Designing a minibinder against an anti-sigma factor antagonist

A patch of exposed hydrocarbon bordered by polar groups poses a double problem: a binder must cover the greasy surface while giving any polar atoms it buries a substitute for water. The target here, an anti-sigma factor antagonist from Chromatiaceae, offers such a site. Every statement about binding below rests on a prediction, with structures and outcomes alike computed rather than measured.

Target sequence: MILEHHQQQGVDIVHLPARLVMANSAQAREELKQIIVSGNGKVVVDLSATNFMDSSGLAVIVVALEVAHNMQGDLYLTRMSNTIRALFELTRLHTVFQIFDDPASAIEAYQ

Starting binder, 65 residues: HDEIIAEIEEMLENLTDFDEELREENGESVEEYFKGFEKYLKEIKKAIKENPKEIEKRIKEILSQ

Co-folded model of the target and the binder:
Amino acid sequence: MILEHHQQQGVDIVHLPARLVMANSAQAREELKQIIVSGNGKVVVDLSATNFMDSSGLAVIVVALEVAHNMQGDLYLTRMSNTIRALFELTRLHTVFQIFDDPASAIEAYQ
Amino acid sequence: HDEIIAEIEEMLENLTDFDEELREENGESVEEYFKGFEKYLKEIKKAIKENPKEIEKRIKEILSQ
């Protein structure tokens, strides 16, 4: 598995790898989908380790958001580096997700 | 900032349209996100080519927040 996963307060916390790109995106997409459907639709994606994404990588989290929504849940992002945050803002993907500075705030939003 | 800006520009230049297989596996709402993103990607790449100093200015503004 390339995604690190744990649960806290009924929320699935998923850590993305340093690079989320075409070479690993299909595996990441399947792993994230399985995490979401095995849970309750409350998901937080932690990007603290992530410093590079291409379109295949971006698609992983967009598809995962839809999977969570189909379960009447959601998918929040947290701990984005300045580089990844700039990428999201420049491509306006930041308007698609709820973004939190830290995991505790994102988990609290589900309570 | 100069190294971070170059890294961001590299990622933007390497972005592509989404894979056709993903479109077949997912529903209409994901398709809307993909189409919106791909439209913006074309606009951003054009802006980088035609007005690179303005893109650098936007990146610096984002990084200063």

On the target, one helix carries L58, A59, V62 and V63, with polar S55 and E66 at either side. A second helical stretch presents T83, A86, L87, L90 and T91, with L93 and V96 beyond it. Target loops supply F52, D54 and R92.

The binder has four helices. Its first sets I8, M11 and L12 against the target's T83 to L90 stretch, and the following loop meets target D54 and S55. The second helix reaches target R29 and V63. The third presents the aromatic residues Y33, F34, F37 and Y40, and the fourth rests I62 against target A86, E89 and L90. From here on, target residues are labelled as such, and all others are the binder's. Each candidate is made from the best design so far, called the parent, and its changes are kept only if it ranks higher.

Candidate 1 makes E7T and T16H, and its predicted affinity is far lower. In the parent, E7 in the first helix lies against target T83, and the backbone of loop residue T16 hydrogen-bonds to target S55. The candidate cannot be placed reliably on the target, so there are no new contacts to show which change is responsible.

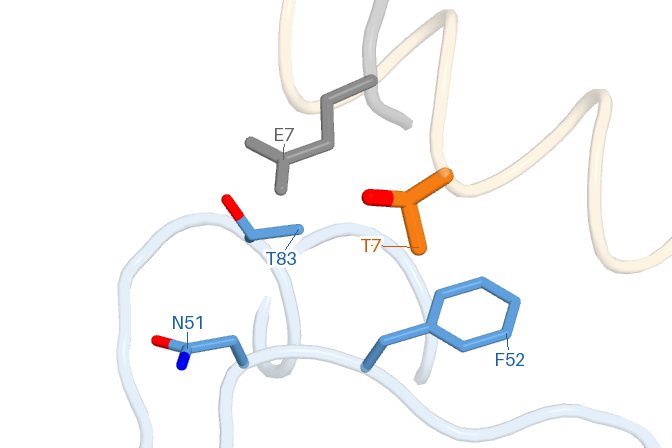
E7T near target N51, F52 and T83, with the old side chain gray, the new one orange and target residues blue. Each close-up shows one of several predicted models, with close polar atoms joined by dashes; the text counts only contacts that most of the models share.

Candidate 2, with F34L and I62W, ranks far lower. The parent's F34 covers target A59 and V62, while I62 nestles against target A86, E89 and L90. No trustworthy bound model emerges. Leucine may cover too little, or tryptophan may be too bulky for the place isoleucine fills.

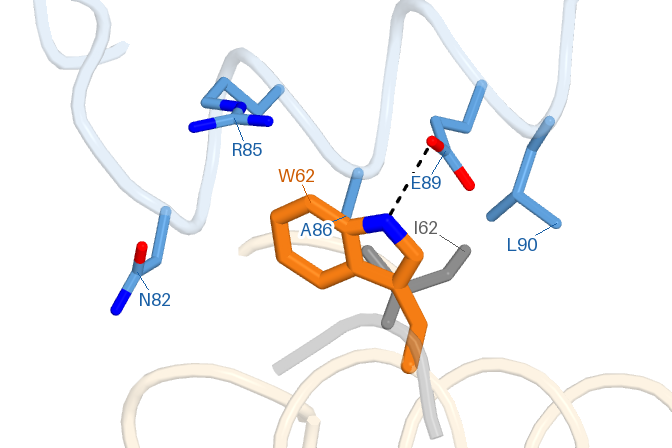
I62W beside target N82, R85, A86, E89 and L90.

Candidate 3 combines E7L with F37L and is a poorer predicted binder. L7 keeps the contact with target T83 and, along with E10, picks up target F52. However, where F37 spans target L58, T91 and L93, leucine reaches only the last of these. The lost coverage plausibly outweighs the gains along the first helix.

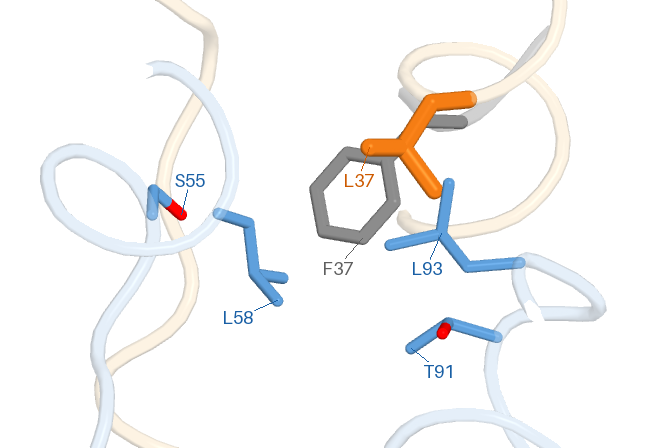
F37L with target S55, L58, T91 and L93.

In candidate 4, the pair M11G and F37S is predicted to diminish binding greatly. M11 normally lies against target F52, I84 and L87, and F37 against target L58, T91 and L93. The modelled placement becomes unreliable, probably because glycine and serine supply almost none of that nonpolar surface. Glycine may also loosen the first helix.

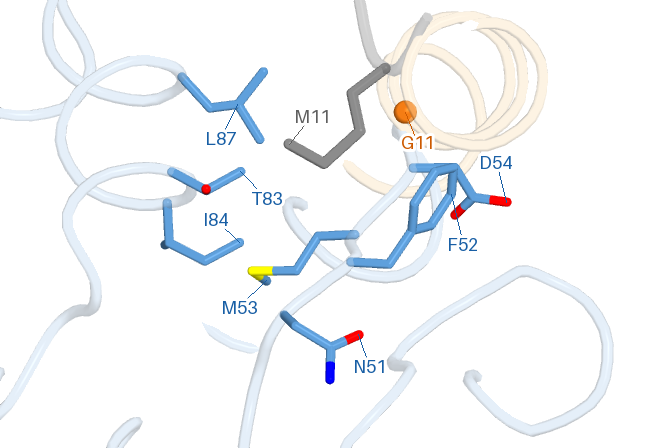
M11G, overlaid on the parent's pose, among target F52, M53, T83, I84 and L87.

Candidate 5 carries Y40N and L63D and ranks lower. Position 40 trades a hydrogen bond to target R92 for one to the backbone of target T91, and D63 adds hydrogen bonding to target N82. Elsewhere, L12 leaves target L90, I44 leaves target T91, and the I62 backbone loses its bond to target R85. New hydrogen bonds do not guarantee a net gain.

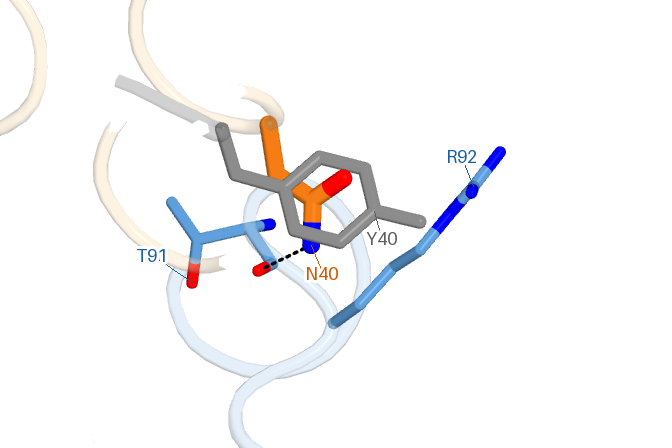
Y40N next to target T91 and R92.

With I4V, N14E, F18L and F34R, candidate 6 has lower predicted affinity. Position 4 only grazes target T83 either way, and E14 gains target F52. L18 keeps target S55 but gives up target A59, while R34 makes no lasting contact where phenylalanine covered target A59 and V62. Removing both rings from this nonpolar patch is the likely cost, despite a new hydrogen bond from E21 to target S56.

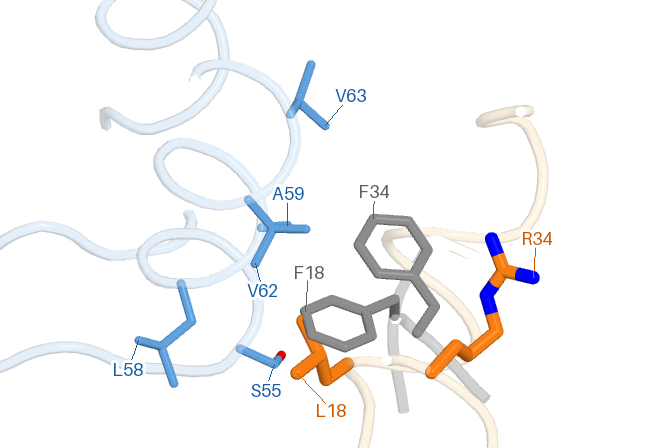
F18L and F34R facing target S55, L58, A59, V62 and V63.

Candidate 7 introduces N14M and Y40W and is a poorer predicted binder. M14 reaches target F52 and D54, where asparagine had no stable partner. W40 leans on target T91 and R92 but lacks tyrosine's hydrogen bond to that arginine, and F37 slips off target L58. The added surface apparently does not repay these losses.

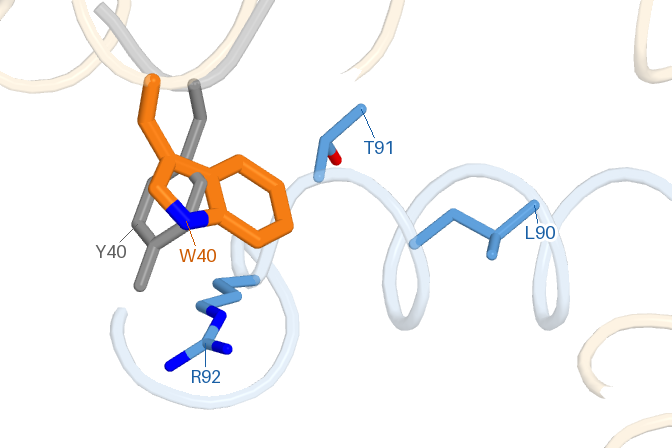
Y40W beside target L90, T91 and R92.

Candidate 8 pairs Y33W with Y40N, and predicted affinity is higher. W33 retains tyrosine's contacts with target V62 and V96, adds target L93, and hydrogen-bonds to the backbone of target T91. An indole suits this spot because it offers both a broad nonpolar face and an NH donor. N40 bonds to the backbone of target L90 and T91 in place of target R92. Since Y40N also appears in candidate 5, tryptophan is the likelier source of the gain, though neither change is tested alone. Both pass into the new parent.

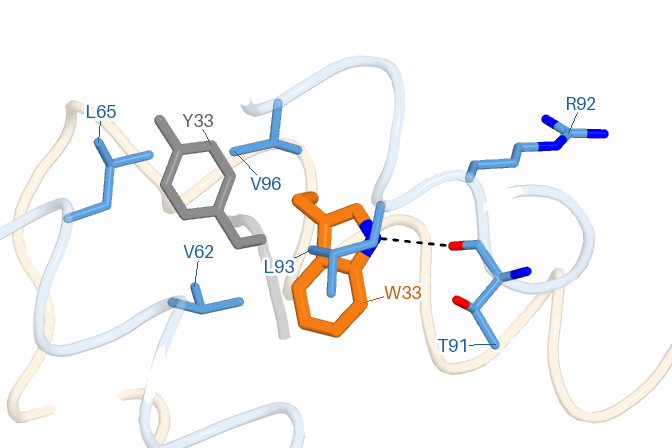
Y33W among target V62, L65, T91, R92, L93 and V96.

Candidate 9 makes N14S, N26A, V30A and N40Q, which together are predicted to boost binding. Positions 14 and 26 stay marginal. A30 touches target V96, whereas valine touched target V62, L65 and E66. Glutamine, a methylene longer than asparagine, keeps the bond to the backbone of target L90 and exchanges that to target T91 for bonding and contact with target R92. E25 also gains a salt bridge to target K33. The credit cannot be divided, and all four changes carry forward.

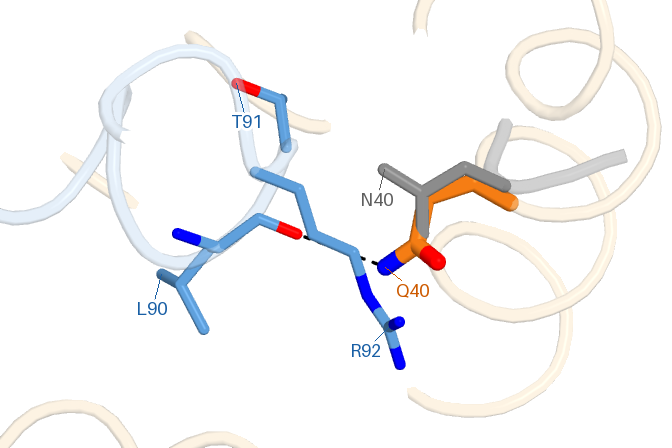
N40Q with target L90, T91 and R92.

Candidate 10, bearing A26G and I44T, ranks lower than this new parent. Both positions only brush the target before and after, yet the E28 backbone loses its bond to target E66, and A30 parts from target V96. Glycine and threonine favor helices less than the residues they replace, so the effect may run through the binder's own shape.

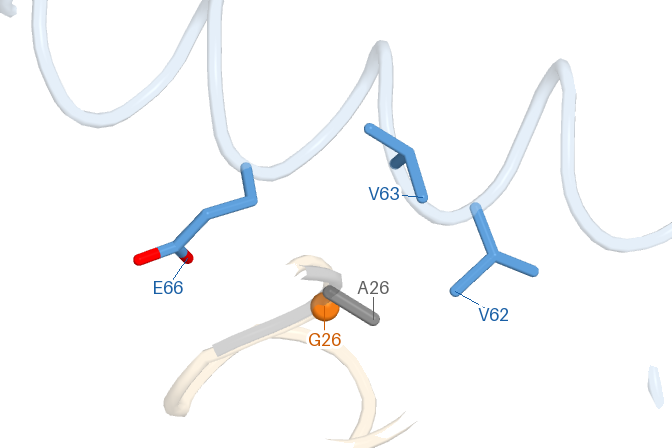
A26G near target V62, V63 and E66.

L15V and F37S make candidate 11 a far poorer predicted binder. Position 15 shifts from target D54 and S55 to target L58 and T91, while T16 loses its backbone bond to target S55 and F18 leaves target A59. S37 hydrogen-bonds to target R92 instead of covering target T91. The pattern suggests a displaced binder loop, to which either change could contribute.

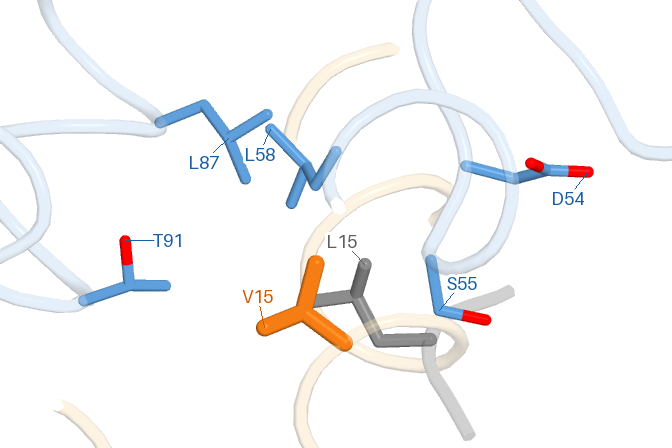
L15V with target D54, S55, L58, L87 and T91.

Candidate 12 has L22F and I62S, and its predicted affinity is lower. F22 extends from target A59 onto target V62 and V63. S62 keeps target A86 and hydrogen-bonds to target E89, but loses target L90 and the backbone bond to target R85. Serine is probably a poor substitute for isoleucine's hydrocarbon, although the larger ring at 22 may carry its own cost.

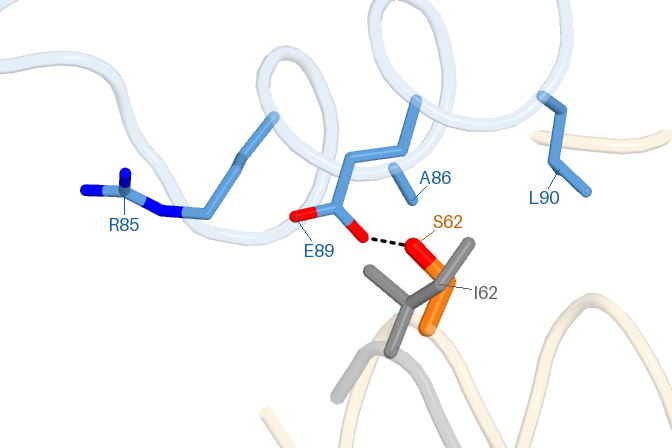
I62S beside target R85, A86, E89 and L90.

Candidate 13 brings in M11F and A30F and ranks lower. F11 abandons methionine's contacts with target F52, T83 and I84 and turns toward target D54, L58, T91 and L93. F30 adds target L58 and V62. Meanwhile I8 moves off target T83 and A86, and L12 off target L90. The extra bulk seems to push the first helix out of its previous seat.

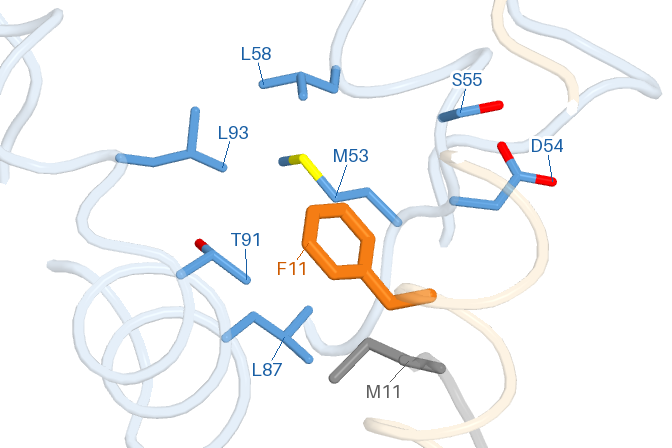
M11F among target M53, D54, L58, L87, T91 and L93.

In candidate 14, the combination of L22I, R58K, I59F and I62V is predicted to diminish binding. I22 and V62 keep their predecessors' partners. K58 loses arginine's contact with target L90, while F59 settles against that leucine more fully than isoleucine did. So little differs that the contacts do not explain the result.

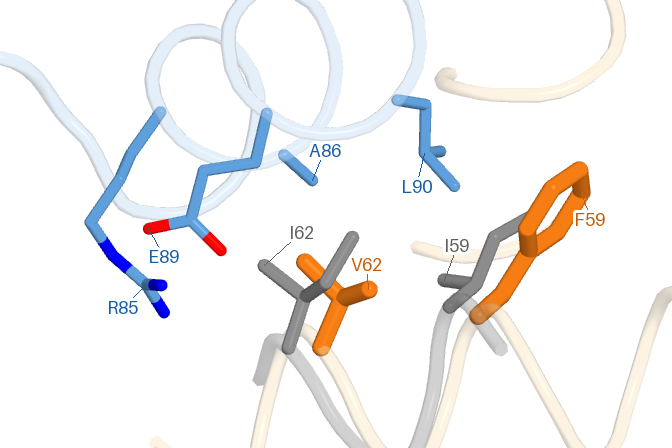
I62V and I59F with target R85, A86, E89 and L90.

Candidate 15 carries L12W, L15K, I44Y and I62K, and predicted affinity is much lower. In the parent, L12 and I62 both touch target L90, I44 skims it, and L15 lies along target D54 and S55. The candidate has no dependable bound arrangement. Replacing aliphatic side chains with large rings and charges could disturb the interface, the binder's fold or both.

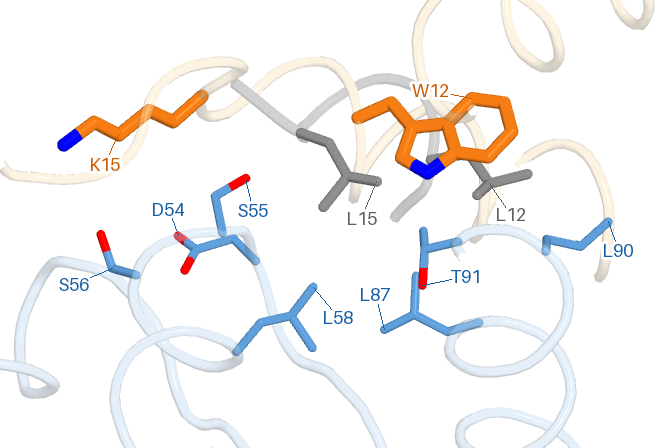
L15K and L12W, overlaid on the parent's pose, near target D54, S55, L58, L87 and L90.

Candidate 16, with M11Q and S29Q, ranks far lower. Q11 hydrogen-bonds to the backbone of target N51 and M53 and still touches target F52, but gives up target T83, I84 and L87. S29 hydrogen-bonds to target E66 and H69, which the longer glutamine hardly contacts, and W33 loses its bond to target T91. Glutamine appears too polar for one position and too long for the other, though the effects are not separated.

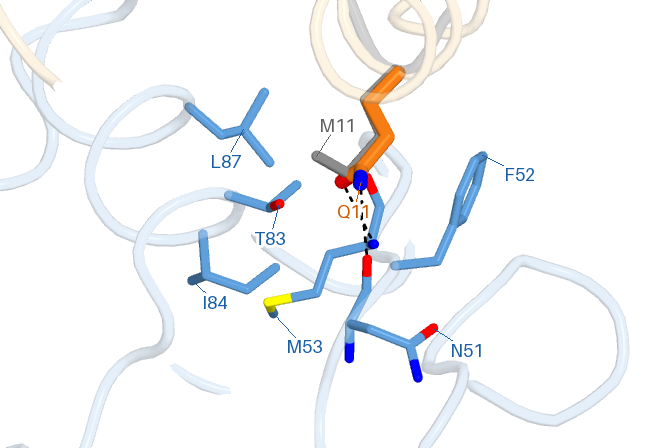
M11Q with target N51, F52, M53, T83, I84 and L87.

Candidate 17 makes I4A and L22V and is a better predicted binder. A4 still only grazes target T83, and V22 touches target A59 as leucine did. E28 loses its backbone bond to target E66, and F37 its contact with target T91, so the contacts do not account for the gain. Both changes are kept in the new parent.

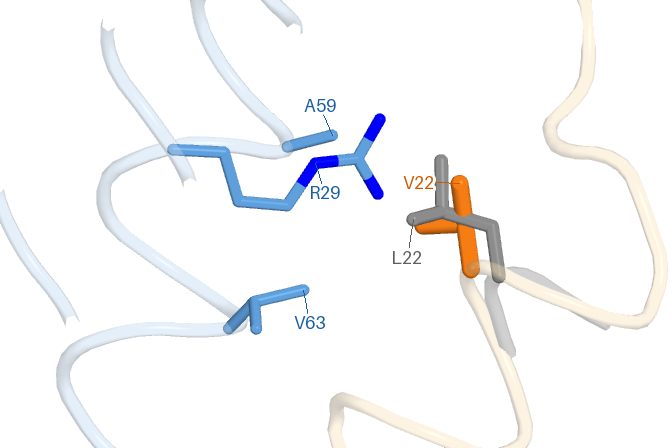
L22V near target R29, A59 and V63.

For candidate 18, with T16D and D19P, predicted affinity is lower. D16 preserves the backbone bond to target S55, and position 19 has no stable target partner in either form. Neighboring L15, however, loses touch with target S55. Proline may constrain the loop awkwardly, or the new aspartate may be repelled by target D54.

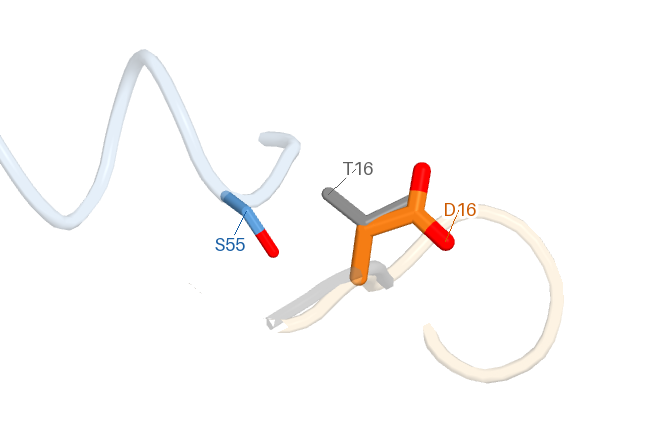
T16D beside target S55.

Candidate 19 joins I8K with Q40A and is predicted to diminish binding sharply. K8 keeps target T83 but loses target A86. Alanine makes none of Q40's contacts, which in this parent include hydrogen bonds to the backbone of target L90 and T91. M11 also leaves target I84. A charge on a nonpolar face and the loss of a polar anchor could each contribute.

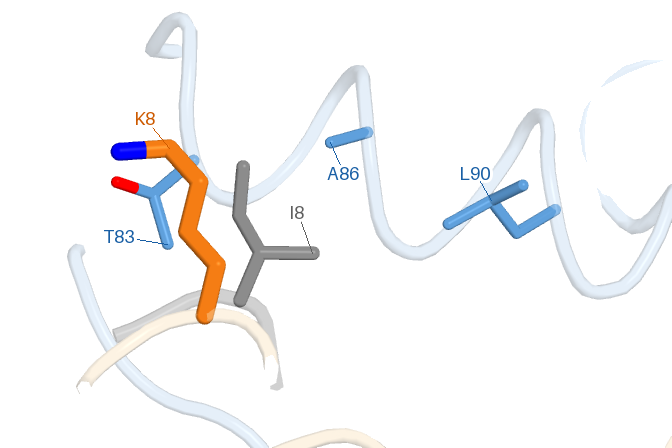
I8K with target T83, A86 and L90.

The best design overall is candidate 17, which ranks far higher than the start and has a confidently predicted interface. It carries I4A, N14S, L22V, N26A, V30A, Y33W and Y40Q.

Final sequence: HDEAIAEIEEMLESLTDFDEEVREEAGESAEEWFKGFEKQLKEIKKAIKENPKEIEKRIKEILSQ

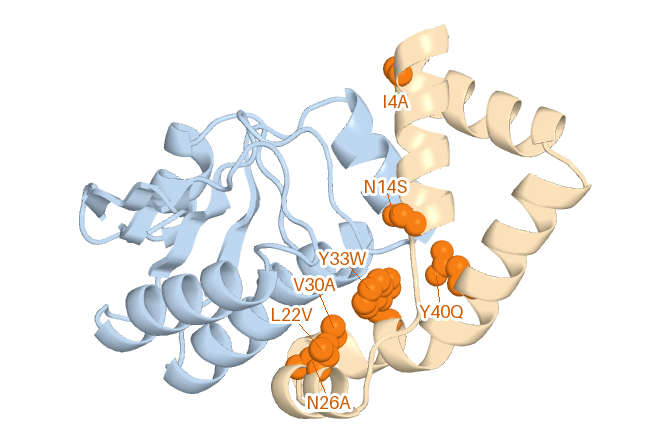
The final complex, with the target pale blue, the binder pale orange and side chains that differ from the start as orange spheres.

The predictions favor a binder that covers this target's nonpolar surface with closely fitted side chains. That means flexible methionine at 11 against target F52, M53, I84 and L87, and aliphatic residues at 8, 12 and 62 around target A86 and L90. It also means phenylalanines at 18 and 34 over target A59 and V62, with small residues at 22 and 30. Tryptophan at 33 links the two kinds of chemistry, covering target L93 and V96 while bonding to the backbone of target T91.

At the polar border, the predictions favor an amide at 40 that reaches the backbone of target L90 and T91, a short serine at 29 for target E66 and H69, and a loop that holds L15 and the T16 backbone against target S55. E25 adds a salt bridge, to target R29 in the final model.

Because the changes come in groups, each preference is an inference. The patterns to avoid are polar or charged residues at 8, 11 and 62, large rings at 11 and 62, and glycine within helices. Every candidate that shrinks F37 also ranks lower, even though that ring has no steady target contact in the final model. Above all, the predictions favor keeping the central nonpolar fit intact over adding contacts at its expense.